The target was a secreted protein from Actinomycetes.

Target sequence: MNTELVSRTGTVPEQMIPTSPGDVLEGAVEYALAAVRPSERLDEVSNARQAEESLVDALRRTEPSADDALEQAVACAEAAAEHLRYGEFQEARLLLVAARGQLVRSHTRRR

Starting nanobody, numbered sequentially along the chain: QVQLVESGGGLVQAGGSLRLSCAASERKLRYYDTGWFRQAPGKEREFVAAIRLFGGGTDYADSVKGRFTISRDNNKNTISLQMNSLKPEDTAVYYCAAESGTRLSRGPDDYEHWGQGTQVTVSS

In silico complex, binder last:
Amino acid sequence: MNTELVSRTGTVPEQMIPTSPGDVLEGAVEYALAAVRPSERLDEVSNARQAEESLVDALRRTEPSADDALEQAVACAEAAAEHLRYGEFQEARLLLVAARGQLVRSHTRRR
Amino acid sequence: QVQLVESGGGLVQAGGSLRLSCAASERKLRYYDTGWFRQAPGKEREFVAAIRLFGGGTDYADSVKGRFTISRDNNKNTISLQMNSLKPEDTAVYYCAAESGTRLSRGPDDYEHWGQGTQVTVSS
Repeated sequence: MNTELVSRTGTVPEQMIPTSPGDVLEGAVEYALAAVRPSERLDEVSNARQAEESLVDALRRTEPSADDALEQAVACAEAAAEHLRYGEFQEARLLLVAARGQLVRSHTRRR
Repeated sequence: QVQLVESGGGLVQAGGSLRLSCAASERKLRYYDTGWFRQAPGKEREFVAAIRLFGGGTDYADSVKGRFTISRDNNKNTISLQMNSLKPEDTAVYYCAAESGTRLSRGPDDYEHWGQGTQVTVSS
């Protein structure tokens, strides 16, 4: 399950703006996971560059938090972005999975 | 969006030292390639030093190598420029700059965010 909103009172438009720090980072982590699939395809490097850029942009927008799970997700995403920069895609993927797990923990605590 | 603020400028005698600091309004500097530029009166803005995101290293203009050291303070989300063995030709307004691209660049046109500058004056 991805970044679906739990509200059923209305459909969020395509232009939805995230309302919390974790929402922006969650989107970037999911995008990066899709981009860094185990593959020998030539476009993998371009996808990894885009994924790194997306993660770094989300990290820039993620404010410090007292939520330990969110801070762990930030640390994992930061490390994943570094690995993407150096072409270490399997390491990056493992960290992105860890970041996603921490983001799930963060959402559960807020709900 | 990023607001950069330089500090640490001033008047110093030749041979002296100064330390400049650059802070962001948020914890954003650690996610940018950041650097220092300077501009003397009547001259174009010139590259001084840069520090790369994710431990990608540092870069220095030839005129400052061995005298200036750029560093990042992770605890304070700042970058600093330690300037030793200052010379009158180092007199300039020093600017902190940040850029979000993945290219290594010494060109000022490649930097998206700039501070207002801090004056450094080195007297003979």

All structures and binding effects described here were computed, and would need confirmation by experiment.

The first mutant carried F54L in the binder's CDR2. Phe54 had rested against the target's Val56, Ala81, Glu82 and Arg85, with a backbone hydrogen bond to Tyr86. The substitution was predicted to strengthen binding greatly, and this mutant became the parent. Leu54 lay against the target's Glu78 and Glu82, while binder Arg52 replaced Leu53 in packing against target Arg85. The smaller side chain probably fitted this helical surface better than an aromatic ring.

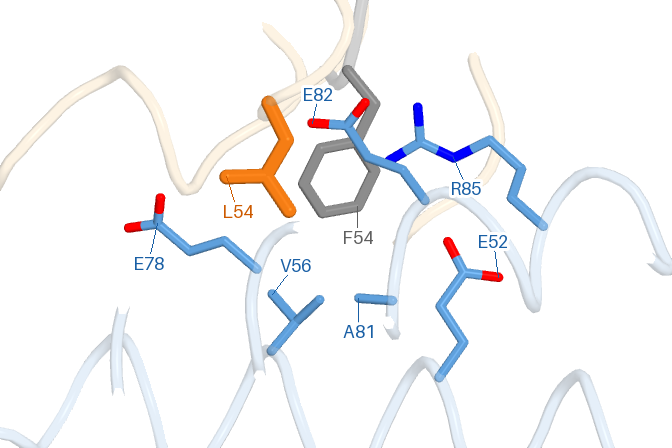
F54L near the target's Glu78, Glu82 and Arg85, with the old side chain gray, the new one orange and target residues blue. In every panel, a dashed line is a polar contact in that particular model; a bond that most other predictions lack is treated as absent in the text.

Y32Q/L53E/G55N/R103Y involved all three binder loops. Tyr32 had leaned on target Arg60, Leu53 had touched target Val56 and made a backbone hydrogen bond with Arg85, Gly55 had grazed target Glu82 and Arg85, and Arg103 had sat near target Arg49. The mutant was a far poorer predicted binder and could not be placed reliably on the target. Losing the Tyr32 ring may have contributed, but the four effects were inseparable.

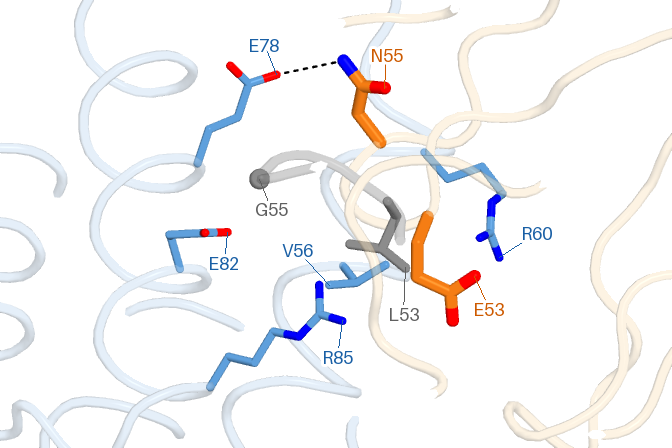
L53E and G55N, with the target's Val56, Arg60, Glu82 and Arg85.

G101S added a small side chain in CDR3, where Gly101 had just brushed target Arg60. Predicted binding was essentially unchanged, and the parent was kept. Ser101 made no lasting contact with the target, so it appeared to be merely tolerated.

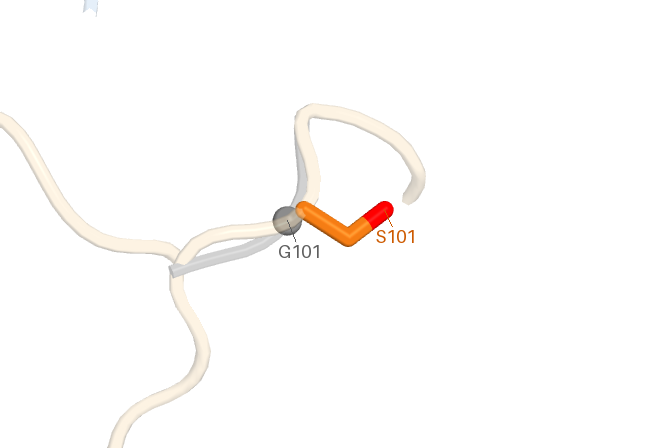
G101S, with no target residue close enough to draw.

In Y31S/Y32R/G55F/G101R, two tyrosines and two glycines were replaced. Binder Tyr31 had nestled against the target's Leu59, Arg60 and Glu78, hydrogen bonding to Glu78 and, through a backbone contact, to Arg60. Tyr32 had lain on target Arg60, and both glycines had made only glancing contacts. The mutant underperformed severely in silico, with no dependable binding mode. Plausibly, exchanging aromatic contacts for positive charges near target Arg60 was costly.

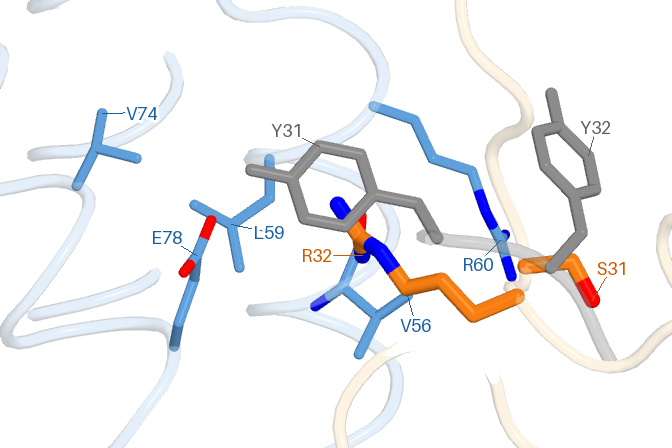
Y31S and Y32R laid onto the parent's pose, with the target's Leu59, Arg60 and Glu78.

K28T altered a CDR1 lysine that had only skimmed target Pro64. The predicted effect was strongly negative, and the binder no longer had a well-defined position. So slight a contact does not explain the result, although a β-branched threonine might have changed the shape of the loop.

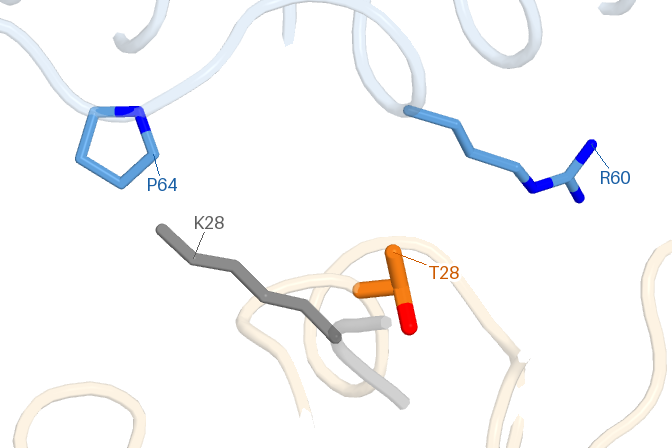
K28T, with the target's Arg60 and Pro64.

E99L/S100G/G101S/P108A was confined to CDR3. Ser100 had formed a backbone hydrogen bond with target Arg60, which Glu99 and Gly101 had touched lightly, and Pro108 had no regular partner. The modelled interface deteriorated sharply, leaving the binding mode uncertain. Because G101S alone had been neutral, the other substitutions or their combination were the likelier cause, perhaps by loosening the loop.

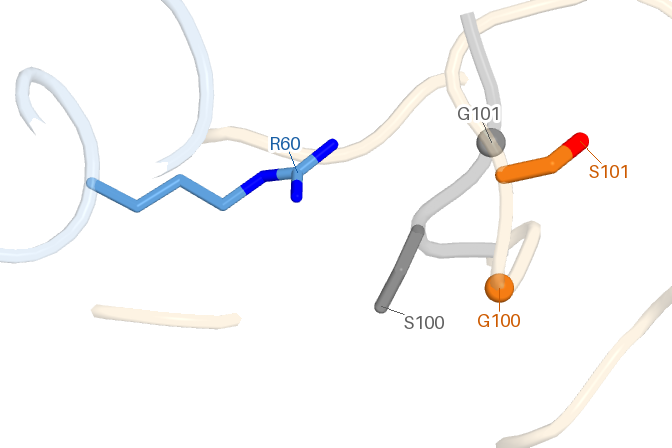
S100G and G101S superimposed on the parent's pose, with target Arg60.

The next mutant was K28R/T34V/L54F/G57P. In the parent, Lys28 had grazed target Pro64 and Leu54 had lain against target Glu78 and Glu82, while Thr34 and Gly57 had no consistent contacts. The combination was predicted to weaken binding. Arg28 formed a salt bridge with target Glu63 and a hydrogen bond to the Arg60 backbone, and Phe54 regained its earlier contacts. However, the binder shifted, losing Arg52's packing against target Arg85 and Ser100's bond to target Arg60. The result was consistent with a preference for leucine at 54, without isolating it.

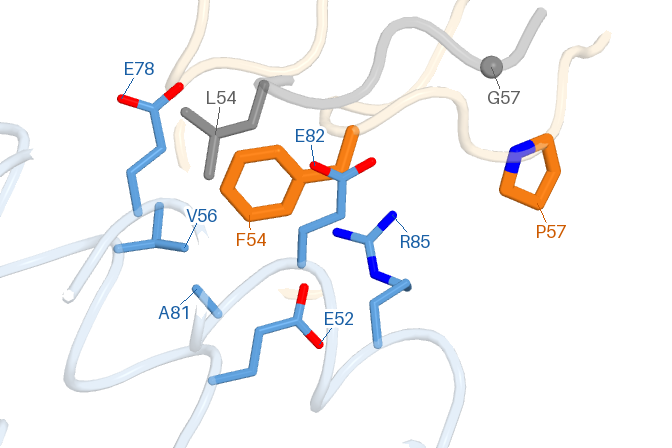
L54F and G57P, with the target's Val56, Glu78, Ala81, Glu82 and Arg85.

Y32D/S100N/G101L/R103L replaced three binder residues that had met target Arg60, along with Arg103, which had neighboured target Arg49. This mutant was a much poorer predicted binder, and no trustworthy complex emerged. Aspartate could in principle pair with arginine, but any such attraction apparently failed to offset the lost ring and the CDR3 changes.

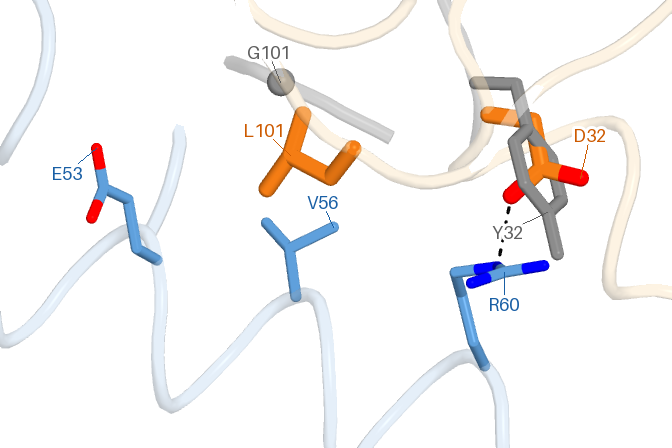
G101L and Y32D, with the target's Glu53, Val56 and Arg60.

D109E lengthened an acidic CDR3 residue that had no stable contact with the target. The mutant performed about as well as the parent in silico and was not carried forward. Glu109 also made no regular contact, as might be expected of a conservative change outside the interface.

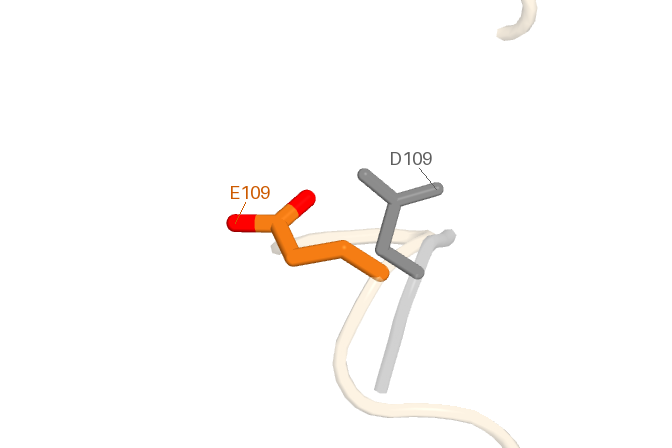
D109E, with no target residue within drawing range.

Y32I changed only the CDR1 tyrosine that had rested on target Arg60. It was predicted to weaken binding drastically, and the binder's placement became unreliable. Hydrophobicity alone was therefore unlikely to be enough. An aromatic face can stack against arginine's flat, charged end, which isoleucine cannot do, nor could the glutamine, arginine or aspartate tried earlier offer such a ring.

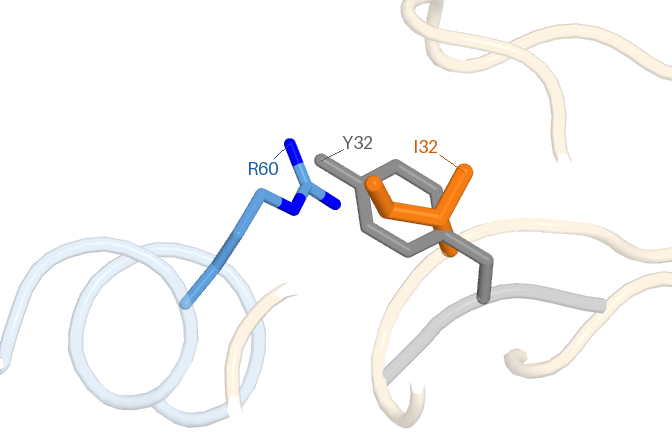
Y32I, with target Arg60.

R30K/R52Y/L54Y/G101V came next. Binder Arg30 had formed a salt bridge with target Glu78, Arg52 had lain along target Arg85 despite their like charges, Leu54 had contacted target Glu78 and Glu82, and Gly101 had brushed target Arg60. The predicted effect was heavily negative, with no convincing docked arrangement. Two new rings in CDR2 may have crowded the target helix, though no single substitution could be blamed.

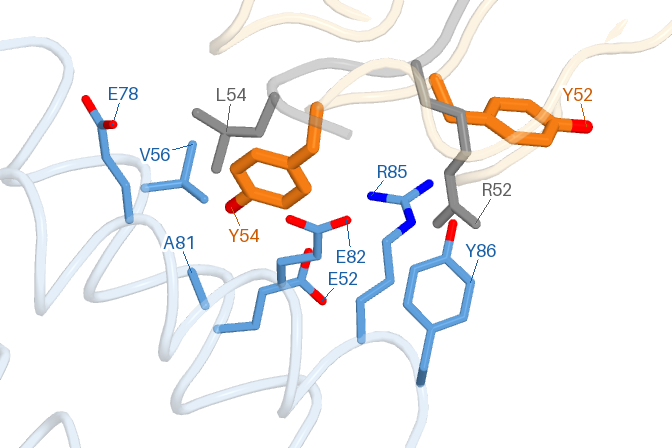
L54Y and R52Y, with the target's Glu78, Glu82, Arg85 and Tyr86.

Y31K/Y32G/L53G/L54F replaced the tyrosines around target Arg60 and the leucines that had touched target Val56, Glu78 and Glu82. The mutant underperformed by a wide margin in silico, and its position was unresolved. It combined loss of the Tyr32 ring with the return of Phe54, and either could have contributed.

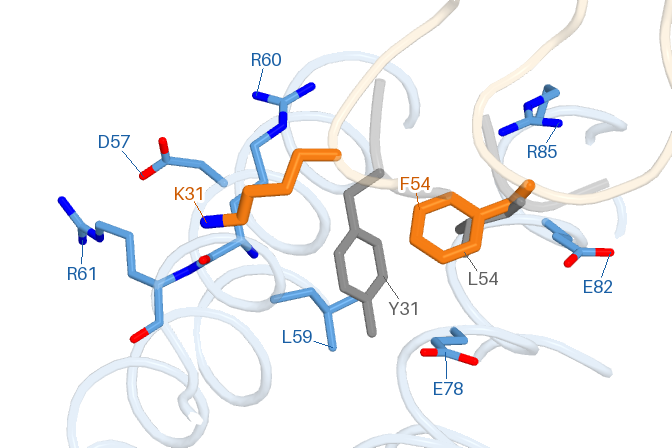
Y31K and L54F laid onto the parent's pose, with the target's Leu59, Arg60, Glu78 and Glu82.

T102E altered a CDR3 threonine that had fitted against the target's Glu52 and Glu53. The modelled interface deteriorated markedly. Glu102 kept only a faint contact with target Glu53, and although binder Arg30 gained packing against Glu78, the contacts from binder Arg52 to Arg85 and Ser100 to Arg60 disappeared. The new carboxylate was probably repelled by the two target glutamates.

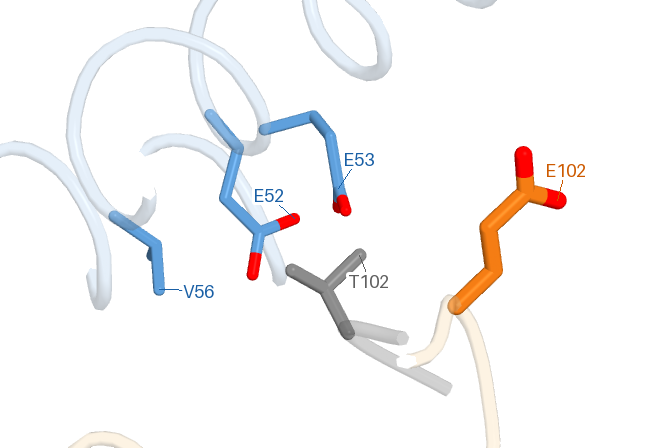
T102E, with the target's Glu52, Glu53 and Val56.

R52W replaced the CDR2 arginine that had lain alongside target Arg85. The mutant was a poorer predicted binder. Trp52 hardly reached Arg85, and new contacts from binder Leu53 and Leu104 to that residue, and from Gly56 to target Tyr86, did not compensate. Arginines can stack despite their charge, and that fit may have mattered more than the repulsion.

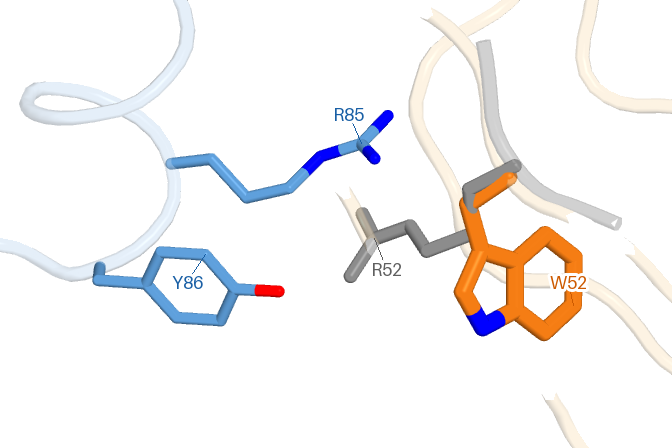
R52W, with the target's Arg85 and Tyr86.

L53P/G57E/G101S/R103E spanned CDR2 and CDR3. Leu53 had contacted the target's Val56 and Arg85, Gly57 had no regular partner, Gly101 had skimmed target Arg60, and Arg103 had been close to the like charge of target Arg49. The mutant outperformed the parent in silico and replaced it. Glu103 formed a salt bridge with target Arg85, though it also lay near target Glu53. Ser101 took over the backbone hydrogen bond to target Arg60 from Ser100, and Thr102 gained a hydrogen bond to target Glu53. Pro53 only grazed target Glu82, and Glu57 made no lasting contact. The charge reversal at 103 was a plausible contributor, but was never tested alone.

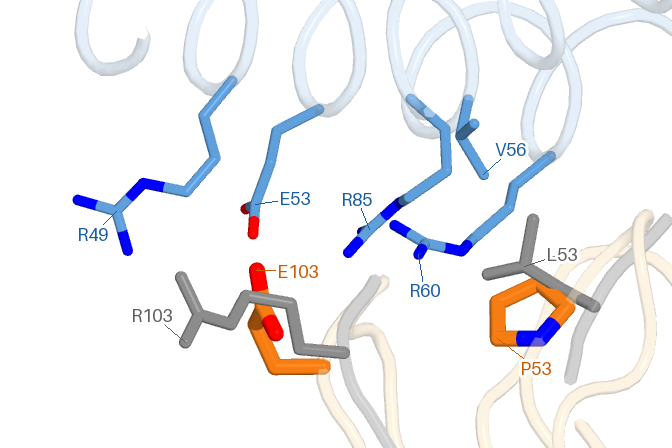
R103E and L53P, with the target's Arg49, Glu53, Val56 and Arg85.

R27K/L54H/S100D/S101Y was built on this new parent. Arg27 had formed a salt bridge with Glu63 in a target loop, Leu54 had lain against target Glu78 and Glu82, and both serines had engaged target Arg60. The substitutions were predicted to weaken binding severely, and no reliable complex was obtained. A ring at 54 and bulk at 101 may both have fitted badly, though their effects were not separated.

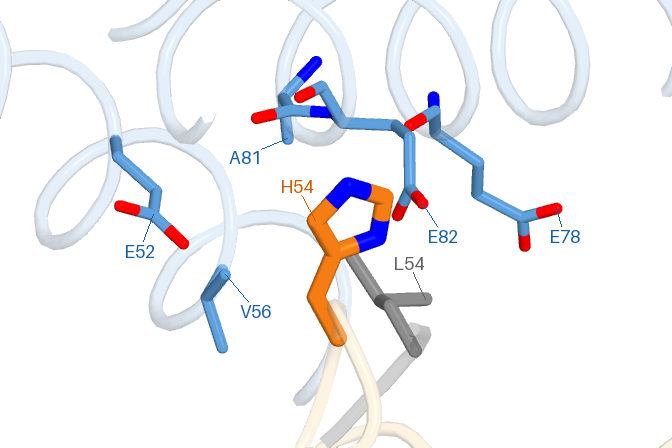
L54H, with the target's Val56, Glu78, Ala81 and Glu82.

P53G exchanged a rigid CDR2 residue, which had lightly touched target Glu82, for a flexible one. The predicted effect was negative. Gly53 made no persistent contact, the backbone bond to target Arg60 moved back from Ser101 to Ser100, and Thr102 lost its packing against target Glu52 and its hydrogen bond to Glu53. These changes in another loop suggested that proline had helped to hold the binding surface in shape.

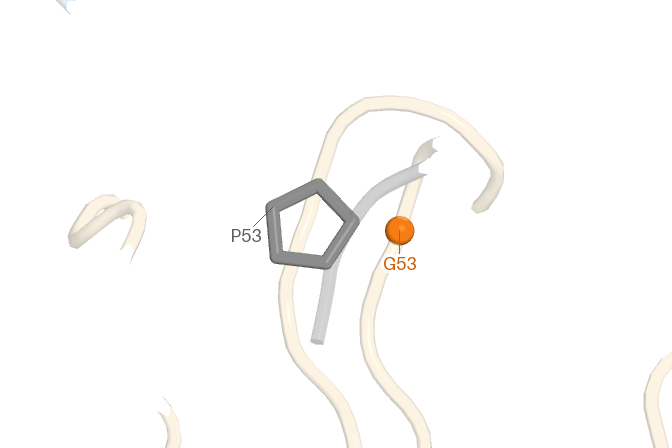
P53G, with no target residue near enough to show.

The best design was therefore L53P/F54L/G57E/G101S/R103E, a far better predicted binder than the starting nanobody, with a confidently modelled interface.

Final sequence: QVQLVESGGGLVQAGGSLRLSCAASERKLRYYDTGWFRQAPGKEREFVAAIRPLGGETDYADSVKGRFTISRDNNKNTISLQMNSLKPEDTAVYYCAAESSTELSRGPDDYEHWGQGTQVTVSS

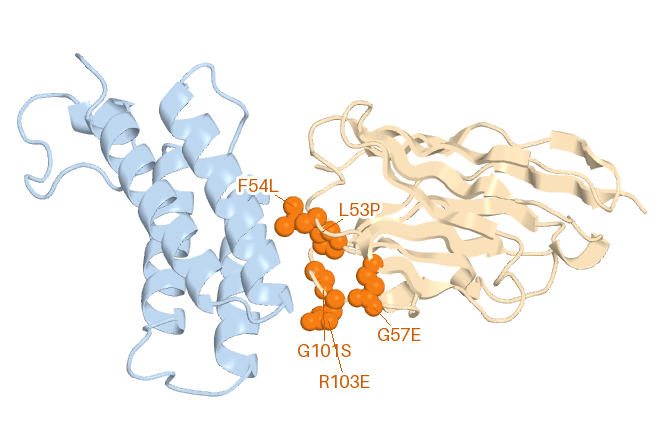
The final complex, with the target pale blue, the binder pale orange and side chains that differ from the start as orange spheres.

The predictions favored a binder that surrounded target Arg60 with the aromatic rings of Tyr31 and Tyr32 and small serines at 100 and 101. Binder Arg27 and Arg30 supplied positive partners for target Glu63 and Glu78. In CDR2, the models preferred leucine at 54 against target Glu78 and Glu82, proline over glycine at 53, and arginine over tryptophan at 52. In CDR3, the small, neutral Thr102 suited target Glu52 and Glu53, while Glu103 paired with target Arg85.

The computed results argued against replacing Tyr32 with a nonaromatic residue, placing a ring at 54, putting an acid at 102 or changing Lys28 to threonine. Large residues at 101 also looked unfavorable, although they were tested only in combination with other substitutions.